# Side-chain replacements in a minibinder against a DUF1499 protein

The target is a DUF1499 domain-containing protein from Rubripirellula amarantea: MLPFGGLKGLTTNVATLDPSASDPRLHPIDVSTPPSETAQAIAKWVESESLWKLESSDQGGDRVTMHLTRTTRVLRFVDDMHLELTPTATGTRISGKSKSRVGKGDLGQNARNLIELRRGLENLGIEGQ

The starting design is a 63-residue minibinder: QSLISEEELKALAERVYKKVLRKYENGEDEELFYDFRGAYSAYESGKIDDDEFARMLRKLERQ

This is the structural model for those sequences.
């Protein structure tokens, strides 16, 4: 059916914030605010972004988990981002992933979602690495 | 009733792909490339048929 159905270089529809990533923009995001304040900053940034939405946020102990979506402009395809905000000695480490709901290849879209989030936090004065 | 042939659909998809890729590479509208990717993925996974894929492609072409 699909001679290139799993496309050799394009078989994934997920990207992860990973300390071993070759692109440093895809490392976990370190910020100087505690997890609850960091979640509020993410929510504020998401609220200002027309393609993004905060679906849920849950505090469990000293960590926060968040579910965000990003929806494409014309056809409205949805990517889900699941974030974990973990306390560190100097603030919060944000880890997580972005995953497309449909298809096998994302052509880099999920990585760009995570990079867009990082840039958004940097623009709010939240330092990322 | 499908109104698009396989050949017409392939030509439409290639034409739209080239257009959205050019806009992506030129920085004119990077979001259209993500829209095309979603439509292509939905079609390749069997979630939408030929006519729905064509409808989406024509919508992107008008952008």
């Amino acid at each position: 059916m699909l001679p290139f159905g799993g496309l050799k270089g394009l078989t994934t529809n997920v990207a992860t914030l990973d300390p071993s990533a070759s692109d440093p923009r895809l490392h976990p995001i370190d910020v100087s605010t505690p997890p609850s304040e960091t979640a509020q900053a993410i929510a504020k940034w998401v609220e200002s972004e027309s393609l993004w939405k905060l679906e849920s946020s849950d505090q469990g102990g000293d960590r926060v988990t968040m579910h965000l979506t990003r929806t494409t402009r014309v056809l409205r395809f949805v990517d889900d981002m699941h974030l974990e905000l973990t306390p560190t000695a100097t603030g919060t480490r944000i880890s997580g992933k972005s995953k497309s709901r449909v298809g096998k290849g994302d052509l880099g879209q999920n990585a760009r979602n995570l990079i867009e989030l990082r840039r958004g936090l940097e623009n709010l004065g939240i330092e990322g690495q | 009733q499908s109104l698009i042939s396989e050949e017409e659909l392939k030509a439409l998809a290639e034409r739209v792909y080239k257009k959205v890729l050019r806009k992506y590479e030129n920085g004119e509208d990077e979001e259209l490339f993500y829209d095309f990717r979603g439509a292509y993925s939905a079609y390749e996974s069997g979630k939408i048929d030929d006519d729905e894929f064509a409808r989406m492609l024509r919508k992107l072409e008008r952008q």

The site centers on a hydrophobic patch formed by target Val74, Leu75 and Phe77, with target Arg70 and Arg73 supplying positive charge and Leu107 offering further nonpolar surface. Binder helix 2 makes most of the starting contacts, helix 3 covers the patch, and binder Asp29 and Glu31 pair with the two arginines.

All structures and binding effects described here are computed, and none is measured. Each candidate is built on and compared with the baseline, the best design up to that point, and every replacement is in the binder.

## Helix 2 and the loop before it

The first candidate, Ser45→Met, is disfavored by the calculation. Binder Ser45, in helix 2, has no persistent contact with the target, and the methionine variant cannot be placed on the site with confidence. The contacts do not explain the decline, and the starting design remains the baseline.

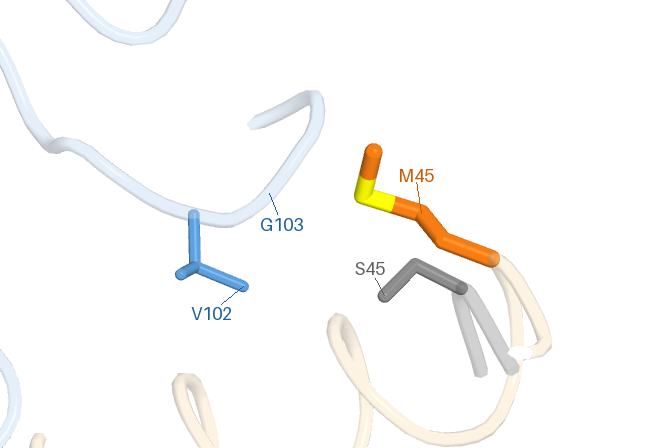
Ser45→Met is shown near target Val102 and Gly103, with the old side chain gray, the new one orange and target residues blue. Throughout, dashed lines are the polar contacts of just the one model drawn; the text goes by what most predictions agree on, which may be fewer bonds.

Asp29→Asn is strongly disfavored. From its loop, binder Asp29 forms a salt bridge with target Arg73, whereas the variant yields no reliable complex. Asparagine has nearly the shape of aspartate but no charge, which suggests that the charge is what matters here.

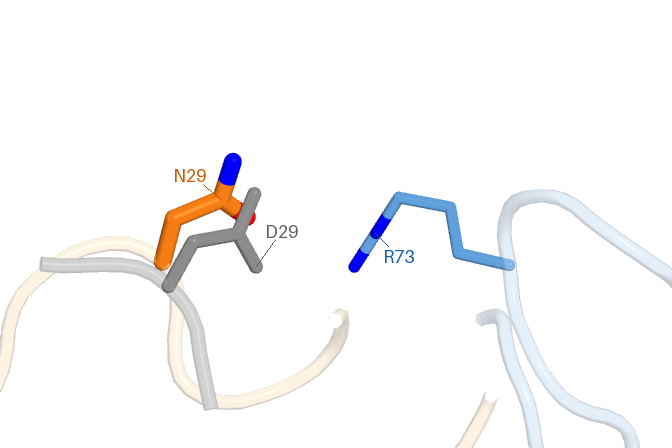
Asp29→Asn is shown with target Arg73.

The calculation also strongly disfavors Asp29→Leu + Ser45→Ile. Leucine cannot reproduce the salt bridge to target Arg73, while isoleucine replaces a serine with no regular partner. The binder's placement becomes uncertain, and this pair alone cannot show which replacement is responsible.

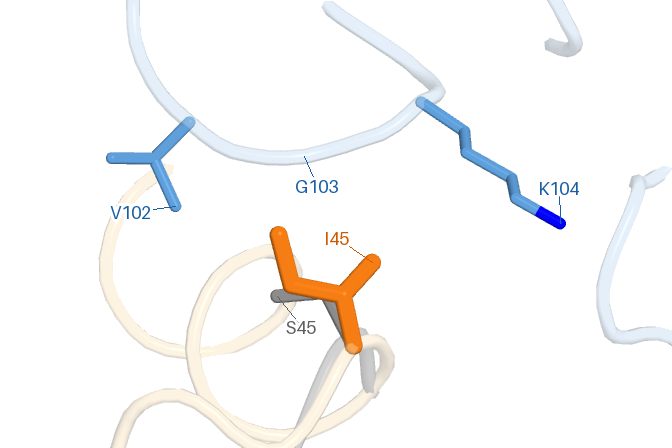
Ser45→Ile is overlaid on the baseline pose beside target Val102, Gly103 and Lys104.

Gly38→Asp is disfavored by a wide margin. Binder Gly38, in helix 2, only grazes target Phe77, and no dependable binding mode emerges with aspartate. A short, charged side chain next to an aromatic ring may lose its surrounding water without gaining a partner.

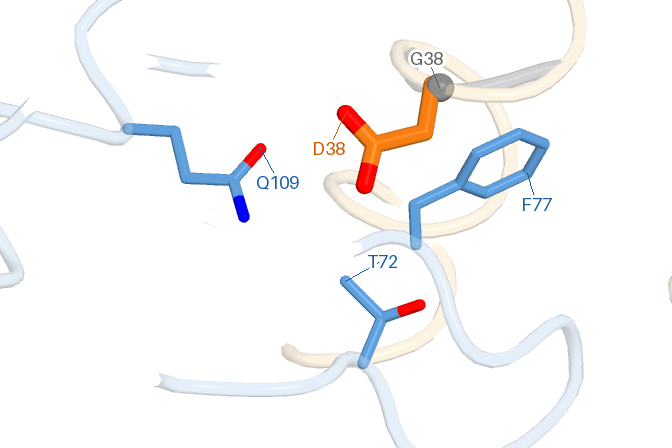
Gly38→Asp is overlaid on the baseline pose with target Thr72, Phe77 and Gln109.

Taken alone, Asp29→Leu is strongly disfavored. The carboxylate that pairs with target Arg73 is again missing, and the complex is again poorly defined. This replacement is therefore enough to account for the earlier double candidate. Since neither a neutral polar residue nor a hydrophobic one substitutes for binder Asp29, the salt bridge appears important.

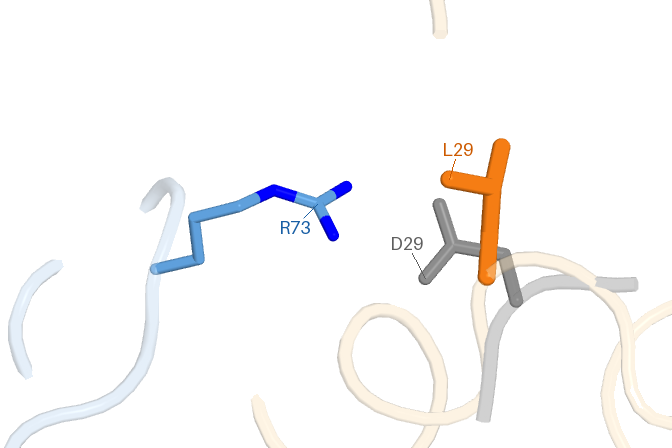
Asp29→Leu is superimposed on the baseline pose next to target Arg73.

Arg37→Trp is disfavored by the calculation. In the baseline, binder Arg37 reaches from helix 2 to hydrogen bond with target Ser100 and lie against target Asp106 and Leu107. The variant has no trustworthy pose, perhaps because a broad, rigid indole fits poorly where a flexible chain can adapt.

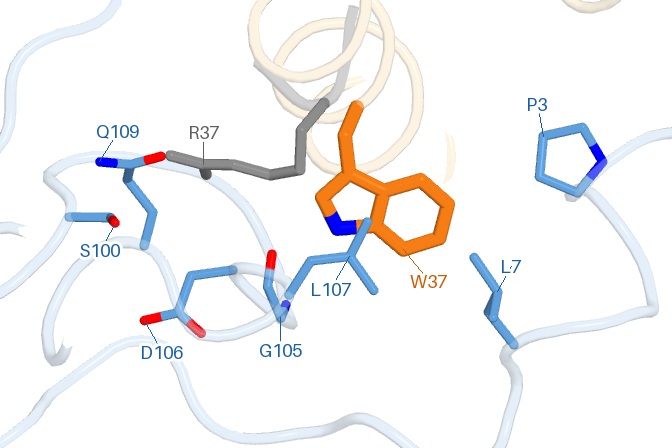
Arg37→Trp is shown among target residues including Leu7, Ser100, Asp106 and Leu107.

Gly38→Arg is favored by the calculation and becomes the baseline. Where glycine made only glancing contact, arginine packs against target Phe77 and forms a salt bridge with target Asp79. Its long aliphatic stem and positive tip seem to suit this combination of ring and acid, and the same acid could explain the poor result with aspartate.

Nearby contacts adjust as well. Binder Glu31 trades packing against target Leu51 for Thr72, binder Leu32 meets target Val74, and binder Tyr34 leaves target Gln109. Binder Asp35 gains contact with target Phe77 but gives up its hydrogen bond to the backbone of target Val74.

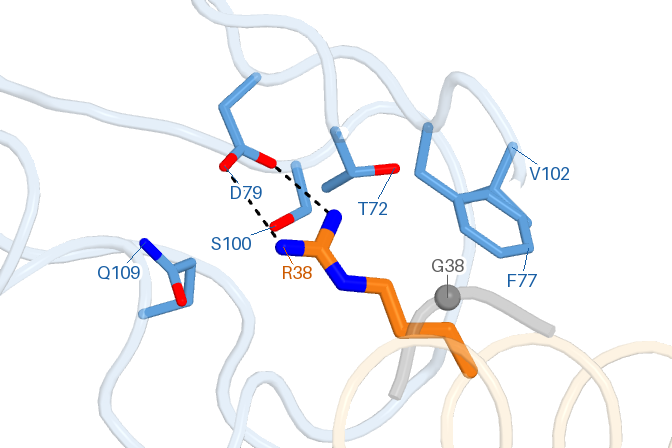
Gly38→Arg is shown with target residues including Phe77, Asp79 and Ser100.

## Helix 1 and position 31

Glu14→Arg + Glu31→Gln is strongly disfavored against the new baseline. Binder Glu14, in helix 1, merely brushes target Met1. Binder Glu31, in helix 2, forms a salt bridge with target Arg70, rests against target Thr72 and hydrogen bonds to the backbone of target Arg73. The variant has no well-defined placement. Neutralizing Glu31 is the likelier cause, although the replacements are not tested separately.

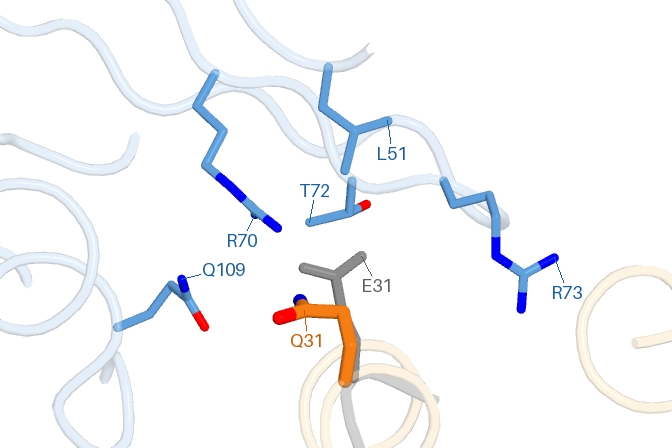
Glu31→Gln is overlaid on the baseline pose with target residues including Arg70, Thr72 and Arg73.

Glu14→Gln is neither favored nor disfavored, and it is not carried forward. The marginal contact with target Met1 disappears and the pose shifts. Binder Tyr17 and Phe36 lose their packing against target Phe4, as does binder Arg37 against target Leu7. These contacts with the target's N-terminal segment seem to contribute little.

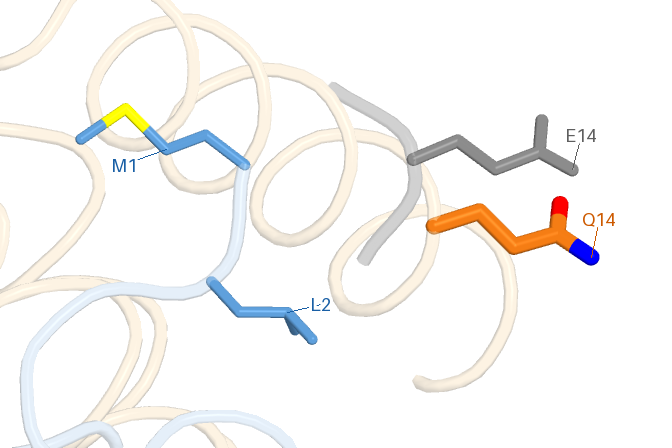
Glu14→Gln is shown with target Met1 and Leu2.

The calculation is similarly indifferent to Lys10→Glu, so the baseline stands. Binder Lys10, also in helix 1, lightly touches target Met1, whereas glutamate finds no lasting partner. The same contacts with target Phe4 and Leu7 are lost. Tolerance of a full charge reversal suggests that this position is peripheral.

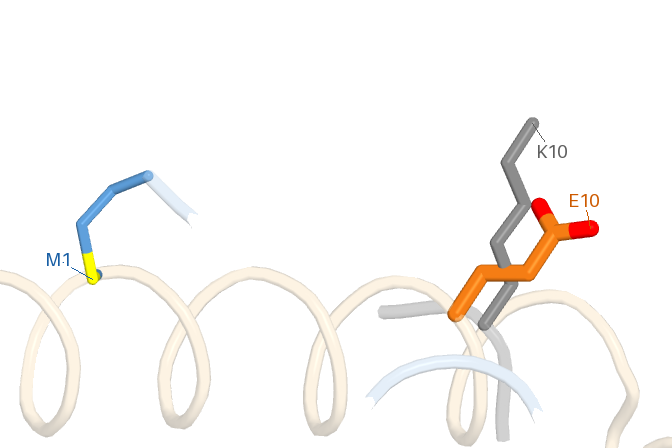
Lys10→Glu is shown beside target Met1.

## The hydrophobic patch and its surroundings

The calculation favors Lys59→Met, which joins Arg38 in the baseline. In helix 3, binder Lys59 packs against target Leu75, while methionine covers both target Val74 and Leu75. An uncharged, flexible side chain plausibly suits this nonpolar surface better than one ending in an ammonium group. Elsewhere, binder Lys10 and Ala13 pick up target Leu2 and Phe4, respectively. Binder Ser41 loses a hydrogen bond to the backbone of target Lys104, and binder Met56 loses contact with target Phe77.

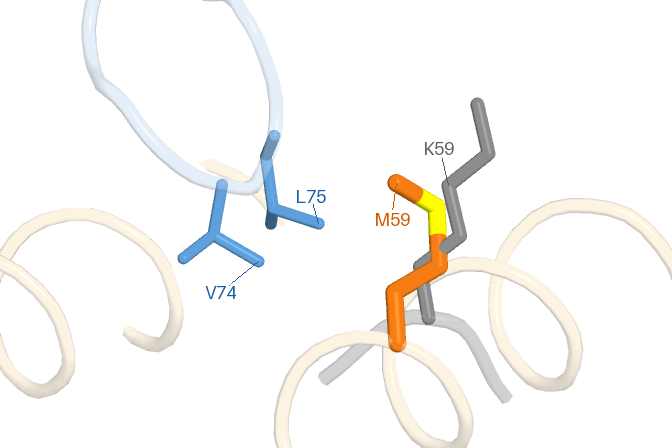
Lys59→Met is shown with target Val74 and Leu75.

Ala13→Ile + Glu31→Met is heavily disfavored. Binder Met31 lies against target Leu51, Thr72 and Arg73, but it lacks glutamate's salt bridge to target Arg70 and hydrogen bond to the Arg73 backbone. In helix 1, Ile13 does not keep alanine's packing against target Leu2 and Phe4, and binder Lys10, Tyr17 and Phe36 also lose contacts with that segment. Either replacement could contribute. Both candidates lacking the Glu31 carboxylate fare very poorly, however, which suggests that packing cannot substitute for its polar interactions.

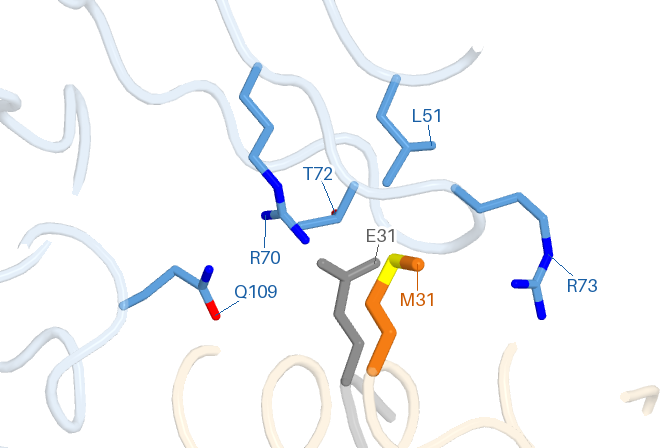
Glu31→Met is shown with target Leu51, Arg70, Thr72, Arg73 and Gln109.

Met56→Arg is strongly disfavored by the calculation. Binder Met56 sits in helix 3 against target Leu75, and the arginine variant settles into no convincing pose. The likely cost is a charged group pressed into the hydrophobic patch, apparently without the acidic partner that arginine finds at binder position 38.

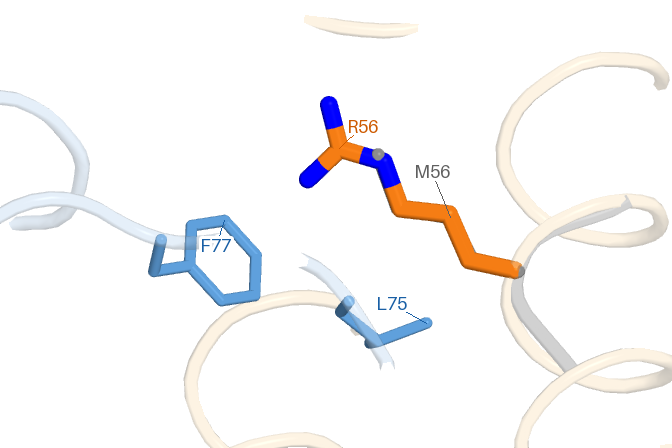
Met56→Arg is superimposed on the baseline pose with target Leu75 and Phe77.

Glu14→Lys + Arg37→Met is favored, and both replacements pass into the baseline. Binder Arg37 had been packing against target Leu7 and Leu107, and methionine retains only Leu107. Binder Glu14 had come to rest against target Phe4, while lysine has no stable contact. Binder Met56 regains target Phe77, binder Ala13 loses target Leu2 and Phe4, and binder Tyr40 loses target Leu2.

Methionine may suit target Leu107 because it is nonpolar like tryptophan yet slender and flexible like arginine. Neither replacement is tested alone, so the gain belongs to the pair.

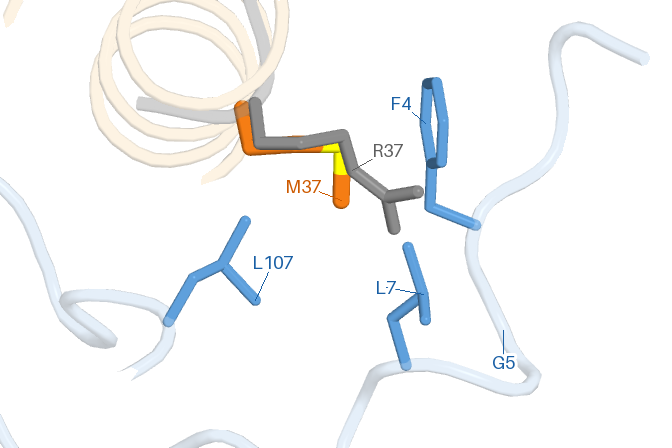
Arg37→Met is shown with target Phe4, Gly5, Leu7 and Leu107.

Leu60→Phe is disfavored by a large margin. Binder Leu60, in helix 3, touches both target Val74 and Leu75. Phenylalanine keeps only Leu75, and binder Met56 again loses target Phe77. Both side chains are hydrophobic, so shape is the probable issue, with the larger, flat ring disturbing how helix 3 sits on the patch.

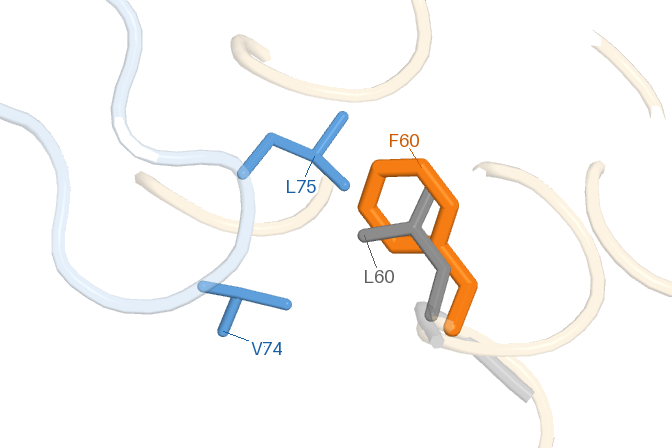
Leu60→Phe is shown against target Val74 and Leu75.

## Positions along helices 2 and 3

The calculation strongly disfavors Arg38→Asp. In this baseline, binder Arg38 packs against target Phe77, pairs with target Asp79 and hydrogen bonds to target Ser100. With aspartate, the binder cannot be positioned reliably. As with the earlier aspartate here, short reach and repulsion from target Asp79 are plausible causes.

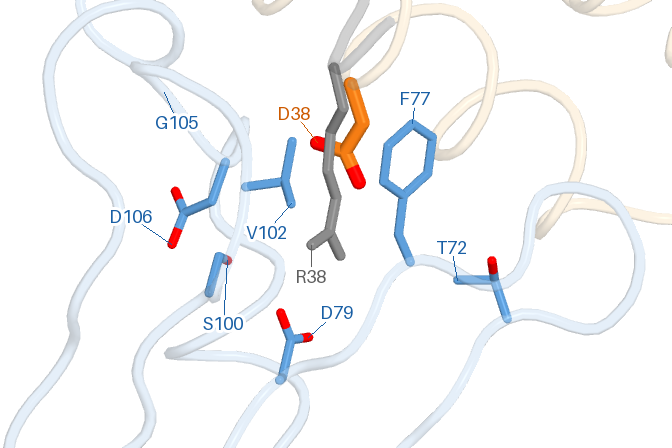
Arg38→Asp is shown with target residues including Phe77, Asp79 and Ser100.

Tyr40→Leu + Ser45→Gly leaves the prediction about the same and is not adopted. Neither helix 2 position holds a consistent target contact before or after the replacement. Serine thus appears dispensable at binder position 45, although the earlier methionine result warns against assuming that any residue will do.

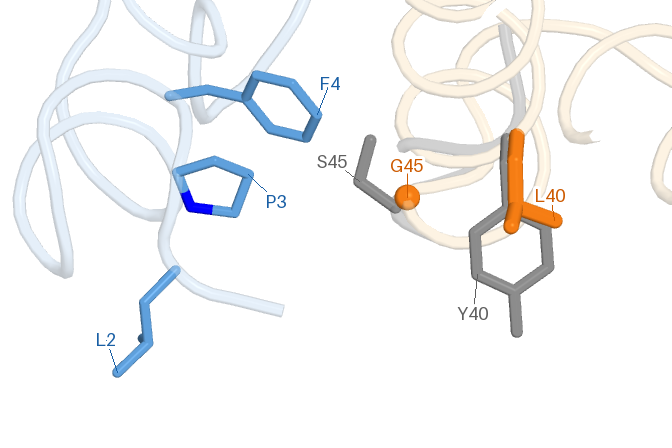
Tyr40→Leu + Ser45→Gly is shown with target Leu2, Pro3 and Phe4.

Met59→Leu comes out roughly level with the baseline, which keeps methionine. Leucine maintains the packing against target Leu75 but not Val74. The earlier advantage over lysine may therefore owe more to nonpolar character than to the added Val74 contact.

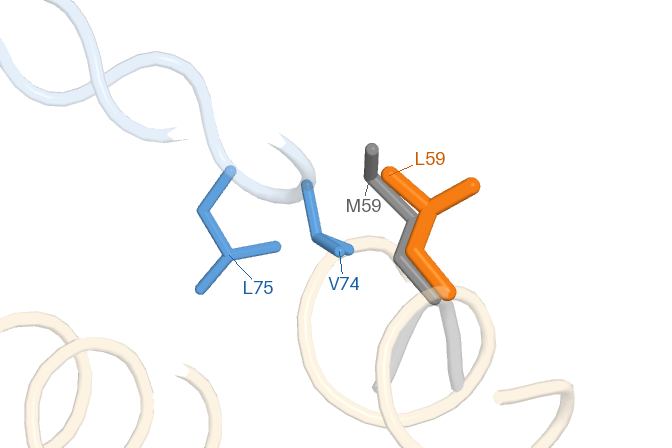
Met59→Leu is shown beside target Val74 and Leu75.

Lys10→Glu + Arg38→Glu is strongly disfavored. Binder Lys10 has no regular target partner in this baseline, whereas binder Arg38 engages target Phe77, Asp79 and Ser100. The variant gives no credible complex. Because Lys10→Glu was neutral on an earlier baseline, the reversal at position 38 is the probable cause, in line with both aspartate results there.

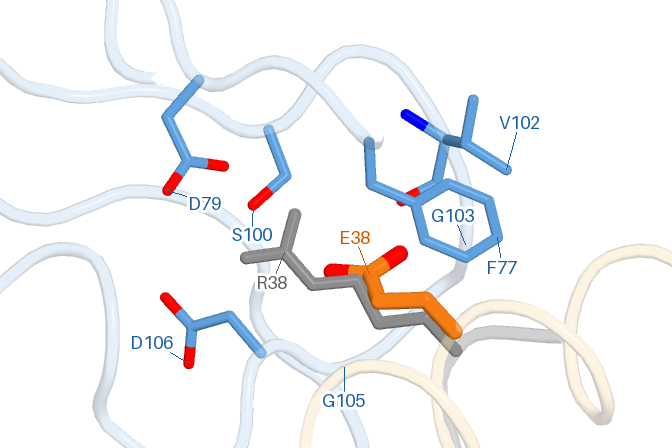
Arg38→Glu is shown among target residues including Phe77, Asp79 and Ser100.

## The complete interface

The best design overall carries Glu14→Lys + Arg37→Met + Gly38→Arg + Lys59→Met. The calculation strongly favors it over the starting design, and its interface is predicted with confidence.

Its sequence is: QSLISEEELKALAKRVYKKVLRKYENGEDEELFYDFMRAYSAYESGKIDDDEFARMLRMLERQ

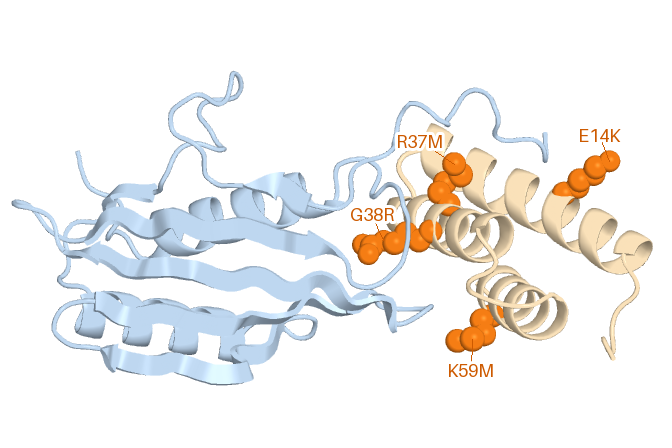
The whole final complex is shown with the target pale blue, the binder pale orange and the side chains that differ from the start as orange spheres.

The predictions favor a binder that matches the target's charges locally. Aspartate is preferred at binder position 29, opposite target Arg73. Glutamate at position 31 appears to serve the same role for target Arg70, though that evidence comes only from paired replacements. At binder position 38 the preference is for arginine, which lies along target Phe77 and reaches target Asp79 and Ser100.

Over target Val74, Leu75 and Phe77, the calculation prefers nonpolar, nonaromatic side chains from helix 3: methionine at 56, methionine or leucine at 59, and leucine at 60. Binder Met37, favored together with Lys14, joins binder Phe33 and Tyr34 around target Leu107. Binder Asp35 hydrogen bonds to target Thr72 and the Leu75 backbone, but like binder Leu32, Phe33, Tyr34, Ala39, Ser41 and Gln63, it is a modelled contact that no replacement tests.

Contacts with the target's N-terminal segment appear to matter much less. The predictions chiefly argue against removing the negative charge at binder position 29 and probably 31, placing an acid at 38 or arginine at 56, and introducing a bulky aromatic ring at 37 or 60.